# Design review: a minibinder against a LexA family regulator

The target was a LexA family transcriptional regulator from Coriobacteriia, though the sequence used may represent just one domain of the protein. Its site combined strands and loops, with exposed hydrophobic side chains lying among charged ones.

Target sequence: MAGSPFARNIRAIRENAELTQEQFADAIGVNRQAVYTWEAGRVQKPRQKSVVDGICSAFSVTEQDLFGYADGFYAKLHGLTDAPAGAIAAKPSSALVPLLGTTHMGEFEDEGECDRMVEVPASVAEAHPGGFCVRADGECMNNRYPSDSVLFVDPHMQPFDGCAVLAETQDFQSIVRKYSRGASALMLSPDSHGCEFEDIIVRADDAPIMLKGVVVWYQAEKDVR

Starting binder, a helical miniprotein of 84 residues: SNLLFRVSMAFFEADVKMEADDPEADEIFEEALEALEEALKELKKTEDVEDLRRLANRAIRKSSPYPDEDRYSQEKKVIDEVLG

A model of the two together, with the target as the first chain:
């Protein structure tokens, strides 16, 4: 894939600061895989504006510096830092990850983009690159998490018997269920008390279900009071 | 109904693989765009265009764990070209 302005410019910023991809990722609160993906030229720009703003703030550059073709960019960059490697970054204790399936009516401009990101422990995000969050909806998994918990999903982990998976049905409804795989069928079961929920059994010739990943962490949405 | 859901599955796979820097991601994404176009042309024969537009936009929003308003520009272009 041909290099993009972003790929070239982000690499130049990182190398000028004398940071590894991991140190650069830590400085702006993203996982290391994201920085690798950017420098490989697979992404024209970060998907979240808060990440762009974080890069610009951390390294005193503009969006034009990140995405532009300016010939003088490297000369400008030489004036930005003489600091030793790691001097401009402290390892953050938390990371921002996407919150998939917010219930806003599709209007993002009224509240900005903070409703689409959530803070999680940095260790969780680092252990599960590409991880994202969803809200637990309803009581179907109340033996595992409180209703309205924020769940962290690893989309790369292979499901295993007994794990909780995020799935999406054909009517675009997101559900979280306990995963069990038999010889000829997949079962998605509730893990709940006090309520009756049905098992979902998926055979090879049934309508498809989208498995979006394994739930590996949860946290409260807000202060418990 | 099944056509747009399968397209959504393909976009989800592409986005997850793109985040992991998987070399297959670009090919899967391009195939998903073609499948979206073909699905919309077929569904347009029997479905109301405004309903189909709403369903297609929902499908592309639900397909990505990494939401961003600029992310869907290619998908939205296909929707607009087919549905008007």
């Amino acid at each position: 894939m041909a290099g993009s302005p972003f790929a070239r410019n982000i690499r130049a910023i990182r190398e000028n600061a004398e940071l590894t991809q991991e140190q650069f990722a830590d400085a702006i609160g993203v996982n290391r895989q994201a920085v690798y993906t950017w420098e490989a030229g697979r992404v024209q720009k970060p998907r979240q504006k808060s990440v762009v703003d974080g890069i610009c703030s951390a390294f005193s550059v503009t969006e034009q510096d990140l995405f532009g073709y300016a010939d003088g960019f490297y000369a400008k960059l030489h004036g930005l830092t003489d600091a030793p490697a790691g001097a401009i970054a402290a390892k953050p204790s938390s990371a921002l990850v996407p919150l998939l399936g917010t219930t806003h009516m599709g209007e993002f401009e009224d509240e900005g983009e903070c409703d689409r990101m959530v803070e999680v422990p940095a260790s969780v995000a680092e252990a599960h690159p590409g991880g994202f969050c969803v809200r637990a909806d309803g009581e179907c998994m109340n033996n595992r998490y409180p209703s309205d918990s924020v769940l962290f999903v690893d989309p790369h982990m292979q499901p295993f018997d007994g794990c909780a998976v995020l799935a999406e049905t054909q009517d675009f409804q997101s559900i979280v269920r306990k995963y069990s795989r038999g010889a000829s069928a997949l079962m998605l079961s509730p893990d709940s008390h006090g309520c009756e929920f049905e098992d979902i059994i998926v055979r090879a010739d049934d309508a498809p279900i989208m498995l979006k990943g394994v739930v590996v962490w949860y946290q409260a949405e807000k202060d418990v009071r | 109904s099944n056509l747009l859901f399968r397209v959504s599955m393909a976009f989800f796979e592409a986005d997850v693989k793109m985040e992991a820097d998987d070399p297959e991601a670009d090919e899967i994404f391009e195939e998903a765009l073609e499948a979206l176009e073909e699905a919309l042309k077929e569904l347009k024969k029997t479905e109301d265009v405004e309903d189909l537009r709403r369903l297609a936009n929902r499908a592309i929003r639900k397909s990505s764990p990494y939401p961003d308003e600029d992310r869907y520009s290619q998908e939205k272009k296909v929707i607009d070209e087919v549905l008007g």

All structures and binding effects described here were inferred by computation, and none was observed in an experiment.

In the starting model, binder helix 1 laid Phe5, Met9 and Phe12 across a target surface that included Phe172, Pro208, Met210 and Lys212. Further along that helix, Asp15 formed a salt bridge with target Arg47. Binder helix 3 also leaned on target Phe172, and the loop after it reached target Gly130 and Phe132. Each step edited the best design so far, called the incumbent, and was judged against it.

## Helix 1 and its neighbours

The first step changed binder methionine 18 to phenylalanine and arginine 61 to lysine, and the variant performed on a par with the start in silico. Phe18 rested against target Arg47, which the methionine had only grazed, while neither residue at position 61 held a steady contact. The binder also shifted, and its Lys62 stopped packing against target Glu168. The gain and the loss may have offset each other, and neither edit was kept.

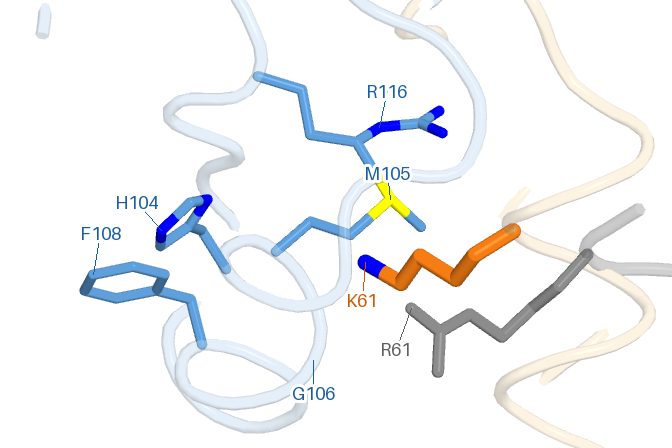
Binder arginine 61 to lysine is shown near target His104, Met105, Phe108 and Arg116, with the old side chain gray, the new one orange and target residues blue. Here and below, any dashes link polar atoms that lie close in one sampled model; some don't hold up in repeat predictions, and the text doesn't count them.

Changing binder leucine 4 to isoleucine was predicted to strengthen binding, and this variant became the incumbent. Both side chains merely brushed target Phe172, so their own contacts did not explain the gain. The pose shifted, however, and binder Leu55 on helix 3 came to rest on Phe172. The differently branched side chain may have acted indirectly, by adjusting how the helices sat around that ring.

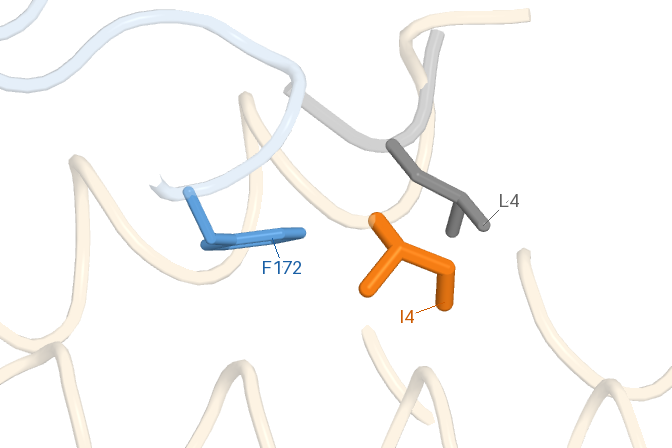
Binder leucine 4 to isoleucine is shown beside target Phe172.

Next came binder phenylalanine 12 to glycine with methionine 18 to isoleucine, a pair that underperformed the incumbent by a wide margin in silico and was dropped. The binder could no longer be placed reliably. Phe12 had covered target Met210 and Lys212, whereas Met18 had no steady partner in the incumbent. Glycine removes the side chain and tends to destabilize a helix, which made it the likelier cause, although the edits were not tested separately.

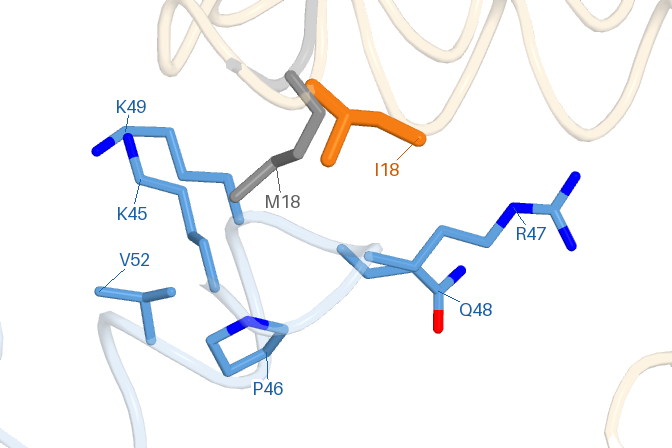
Binder methionine 18 to isoleucine is shown near target Lys45, Arg47, Gln48 and Lys49, with the variant laid onto the incumbent's pose.

Editing binder phenylalanine 5 to methionine and arginine 6 to methionine was predicted to weaken binding greatly, and the incumbent stayed. No dependable model of the complex emerged. Phe5 had nestled between target Glu168, Thr169, Gln170 and Phe172 and the stretch from Pro208 to Met210, while Arg6 had leaned on target Pro208. A flexible methionine may have filled that space less well than a flat, rigid ring, but the loss of Arg6 could also have contributed.

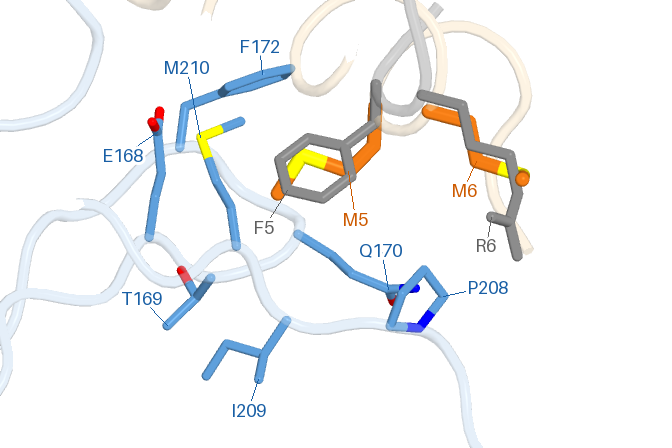
Binder phenylalanine 5 to methionine and arginine 6 to methionine are shown with target Glu168, Gln170, Phe172, Pro208 and Met210.

With binder phenylalanine 12 changed to tryptophan, the design outperformed the incumbent in silico and replaced it. The larger ring retained the contacts with target Met210 and Lys212 and also reached Phe132. Elsewhere, binder Ser8 met target Phe172, binder Glu19 hydrogen-bonded to target His156, and binder Lys62 bonded to the Phe172 backbone. Read alongside the glycine variant, this suggested that position 12 benefited from a broad aromatic surface spanning the target's strands.

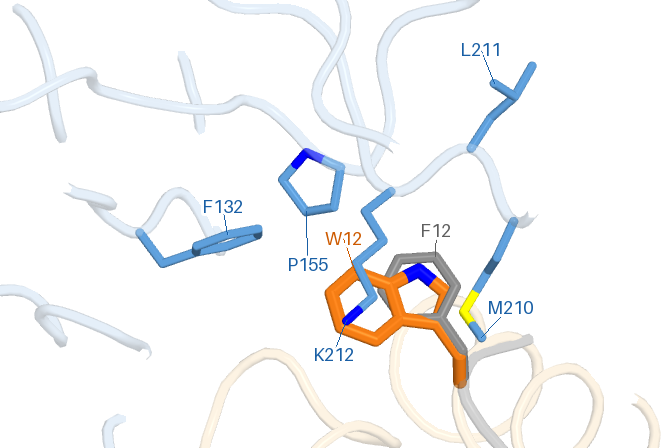
Binder phenylalanine 12 to tryptophan is shown among target Phe132, Pro155, Met210 and Lys212.

## Helix 3 beside target Glu168 and Phe172

The following step combined binder arginine 58 to lysine with lysine 62 to arginine. It was predicted to strengthen binding, and both edits were carried forward. Lys58 still lay against target Phe172 but gave up the arginine's hydrogen bond to that residue's backbone, and binder Ser8 lost its packing there too.

Binder Arg62 preserved the hydrogen bonds that the lysine had made with target Phe172, Ser174 and Lys212. Where the lysine had simply rested against target Glu168, the arginine formed a salt bridge. Its broad guanidinium group can serve several polar partners at once, which plausibly outweighed the nearby positive charge of Lys212. The share owed to each edit remained unknown.

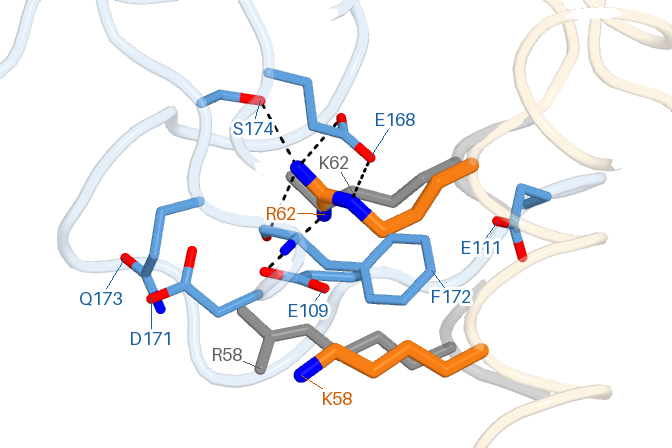
Binder lysine 62 to arginine and arginine 58 to lysine are shown with target Glu168, Asp171, Phe172 and Ser174.

## The surface around target Arg47

Binder serine 8 to aspartate, together with arginine 71 to proline, underperformed severely in silico and was set aside. The variant had no trustworthy placement on the target. Ser8 had sat at the edge of target Phe172 and Met210, and Arg71 had touched target Arg47 and hydrogen-bonded to it through the binder backbone. Aspartate may have put a charge too near a hydrophobic patch, or proline may have distorted the loop. This step could not distinguish the two.

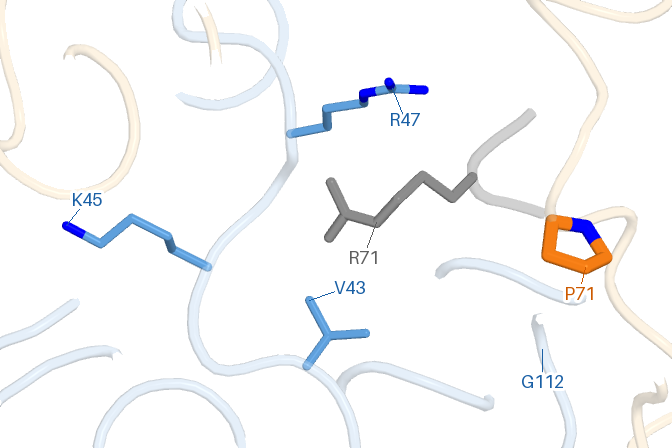
Binder arginine 71 to proline is shown near target Val43, Lys45, Arg47 and Gly112, with the variant superimposed on the incumbent's pose.

On binder helix 2, phenylalanine 29 to leucine was predicted to weaken binding and was not retained. The ring had lain against target Arg47 and Gln48, but leucine made no lasting contact, and neighbouring binder Glu30 lost its hydrogen bond to Gln48. Aromatic faces pack well against the flat ends of arginine and glutamine, and the smaller leucine probably lacked the reach to substitute.

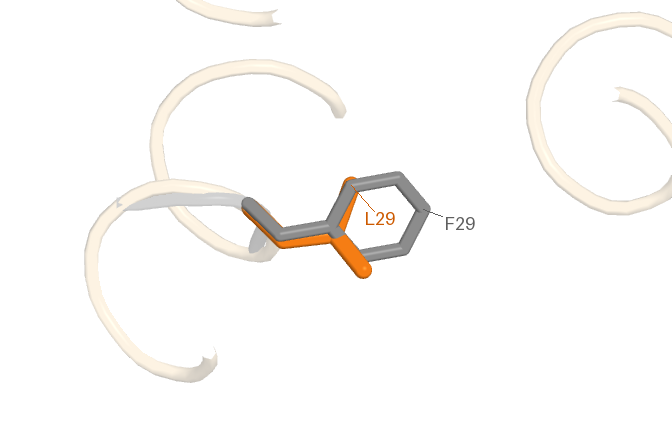
Binder phenylalanine 29 to leucine is shown with the old binder laid onto the new pose and no target residue close enough to draw.

In the binder loop, aspartate 68 to valine and arginine 71 to asparagine together outperformed the incumbent in silico, and both were adopted. Asp68 had only skimmed target Thr37 and Val43, whereas Val68 settled against Arg47. Asn71 made no steady contact, so the old contacts at that position disappeared, along with a positive charge close to Arg47.

The surroundings adjusted as well. The backbone of binder Met18 gained a hydrogen bond to target Lys45, binder Pro67 traded target Leu100 for Cys114, and binder Glu69 reached target Ala34. Binder Asp21 also ceased to sit near the like-charged target Glu63. Reduced repulsion and added packing were both plausible reasons for the gain, and neither edit could be credited alone.

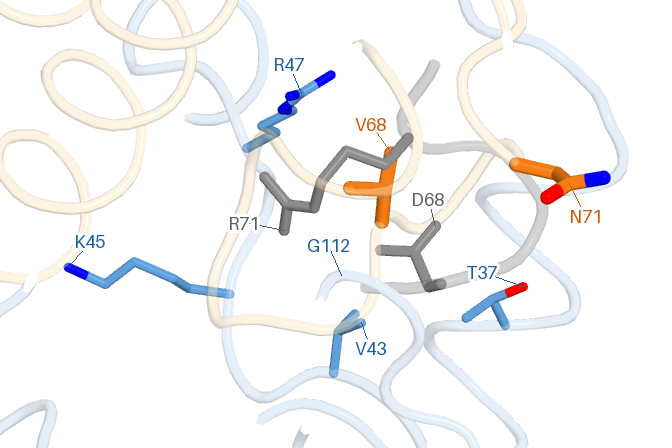
Binder aspartate 68 to valine and arginine 71 to asparagine are shown with target Thr37, Val43, Lys45 and Arg47.

Weaker binding was predicted for binder glutamate 69 to tyrosine, so the glutamate stayed. It had been tucked among target Ala34, Thr37, Trp38, Val43, Pro46 and Arg47, with hydrogen bonds to Thr37 and the Arg47 backbone. Tyrosine touched target Val30, Ala34, Trp38 and Arg47 but made neither bond. The pose shifted, bringing binder Ser8 onto target Phe172 and binder Tyr66 onto target Pro98, while binder Asp15 and Met18 lost contacts around Arg47. The bulky ring seemed a poor replacement for a compact hydrogen-bond acceptor.

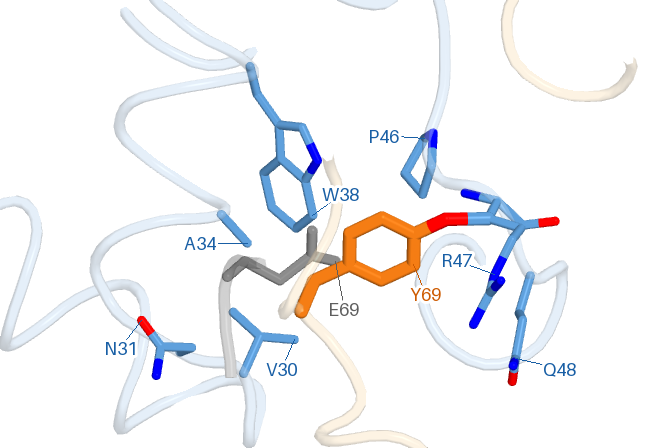
Binder glutamate 69 to tyrosine is shown among target Val30, Ala34, Trp38, Pro46 and Arg47.

Binder aspartate 15 to proline underperformed drastically in silico and was discarded. The aspartate had lain against target Arg47 in a salt bridge, and the variant yielded no credible bound arrangement. Proline both removes that charge and interrupts the backbone hydrogen bonding of a helix, so either effect could have been responsible.

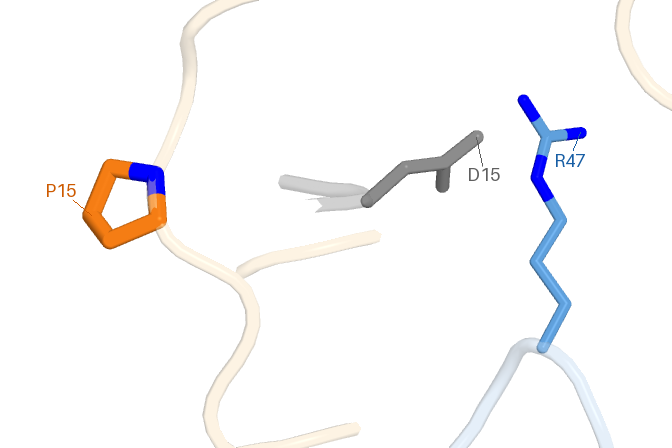
Binder aspartate 15 to proline is shown beside target Arg47, with the variant placed on the incumbent's pose.

## Polar positions along helices 1 and 3

A charge reversal, binder glutamate 19 to arginine, was predicted to weaken binding and left the incumbent in place. Glu19 had hydrogen-bonded to target His156 and the backbone of Gly130, while arginine found no stable partner. Binder Asp15 also lost its salt bridge to target Arg47, and binder Val16 came off target Pro155. New contacts from binder Arg62 to target Glu168 and Lys212, and from binder Pro65 to target Leu100, apparently did not compensate. The glutamate's bonds may have held this end of helix 1 in position.

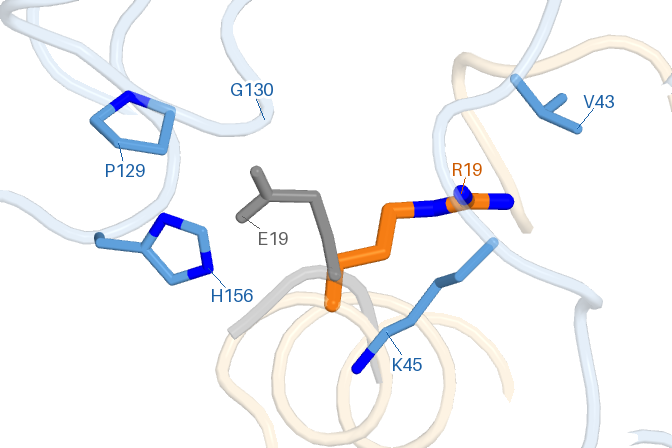
Binder glutamate 19 to arginine is shown with target Lys45, Pro129, Gly130 and His156.

Binder arginine 54 to lysine left predicted binding essentially unchanged and was not taken forward. Neither side chain engaged the target consistently, and a new contact between binder Pro67 and target Arg42 brought no evident benefit. This was consistent with a charge-preserving swap outside the contact surface.

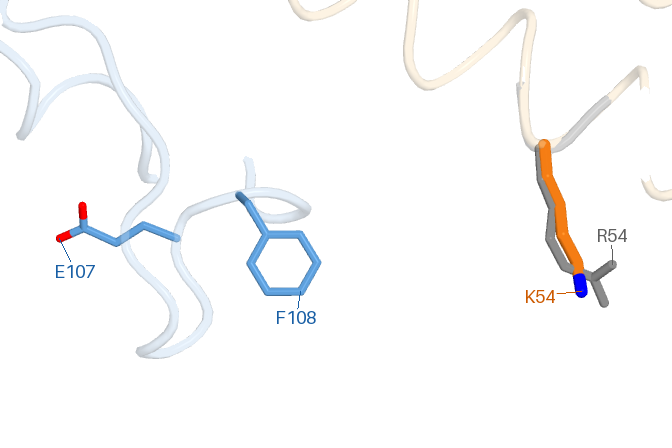
Binder arginine 54 to lysine is shown with target Glu107 and Phe108.

When binder serine 8 to alanine was paired with arginine 62 to glutamine, the variant underperformed heavily in silico and was rejected. Ala8, like the serine, made only glancing contact with target Phe172 and Met210. Gln62 had none of the arginine's bonds to target Glu168, Phe172 and Ser174. The binder took a different pose, in which Gln62 instead touched and hydrogen-bonded to target Arg47. Losing the long, positive side chain seemed the likelier cause, though an effect of the alanine could not be excluded.

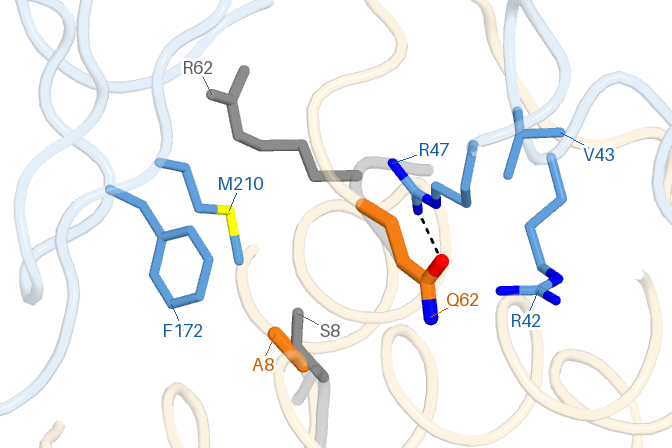
Binder arginine 62 to glutamine and serine 8 to alanine are shown with target Arg42, Arg47, Phe172 and Met210, with the old binder laid onto the new pose.

Binder glutamate 19 to methionine was predicted to weaken binding sharply, and the incumbent stood. Methionine lay against target Arg42 and His156 but lacked the hydrogen bonds to Gly130 and His156. As the pose shifted, binder Met18 met target Gln33 and binder Ser64 bonded to target Tyr36, but the links from binder Asp15 to target Arg47 and from Met18 to target Lys45 broke. Arginine and methionine had both cost the same local hydrogen bonds and the Asp15 salt bridge, suggesting that position 19 depended on its carboxylate more than on its length.

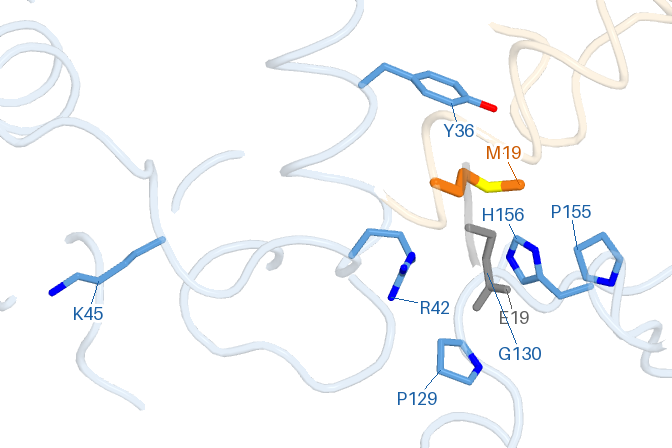
Binder glutamate 19 to methionine is shown with target Tyr36, Arg42, Gly130 and His156.

## The whole interface

The best design was the one produced by the paired edits at binder positions 68 and 71. It carried leucine 4 to isoleucine, phenylalanine 12 to tryptophan, arginine 58 to lysine, lysine 62 to arginine, aspartate 68 to valine and arginine 71 to asparagine. It far outperformed the start in silico, and its interface was predicted with confidence.

Final binder sequence: SNLIFRVSMAFWEADVKMEADDPEADEIFEEALEALEEALKELKKTEDVEDLRRLANKAIRRSSPYPVEDNYSQEKKVIDEVLG

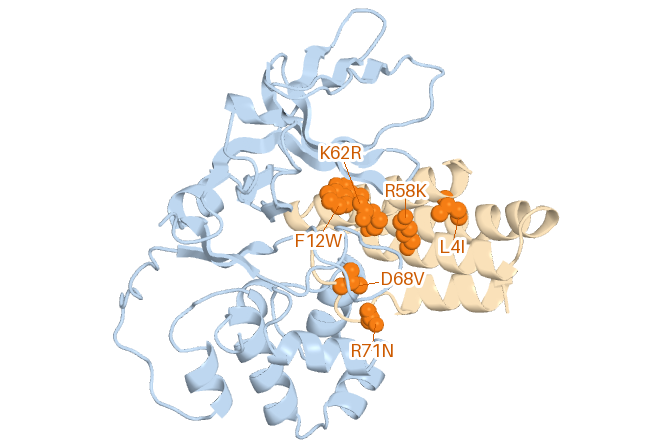
The whole final complex is shown with the target pale blue, the binder pale orange and the side chains that differ from the start as orange spheres.

Over the target's strands, the predictions favored large aromatic side chains on binder helix 1. Trp12 spanned target Phe132, Met210 and Lys212, and Phe5 sat between target Phe172 and Pro208, though the evidence for Phe5 came from a paired edit. Isoleucine was preferred to leucine at binder position 4. On helix 3, Leu55, Lys58 and Ala59 gathered around target Phe172, and the favored designs had a long, positive side chain at position 62, with arginine bridging to target Glu168.

Around target Arg47, the predictions favored acidic and nonpolar binder residues: Asp15 for a salt bridge, Glu69 for hydrogen bonds, an aromatic ring at position 29, and Val68 paired with a neutral Asn71. They also favored binder Glu19 against target Gly130 and His156. Binder Asp21, Asp26 and Glu75 added polar contacts with target Lys45, Ser50 and Arg47 respectively, but were never varied.

The models argued against shrinking the interface aromatics, replacing binder Glu19 or Glu69, and putting proline at position 15. Glycine at 12, aspartate at 8, glutamine at 62 and proline at 71 also appeared in strongly disfavored designs, though each came with a second edit. Overall, the predictions favored a binder that kept its helices intact, covered the target's hydrophobic patch with broad rings, and met Arg47 and Glu168 with opposite charges.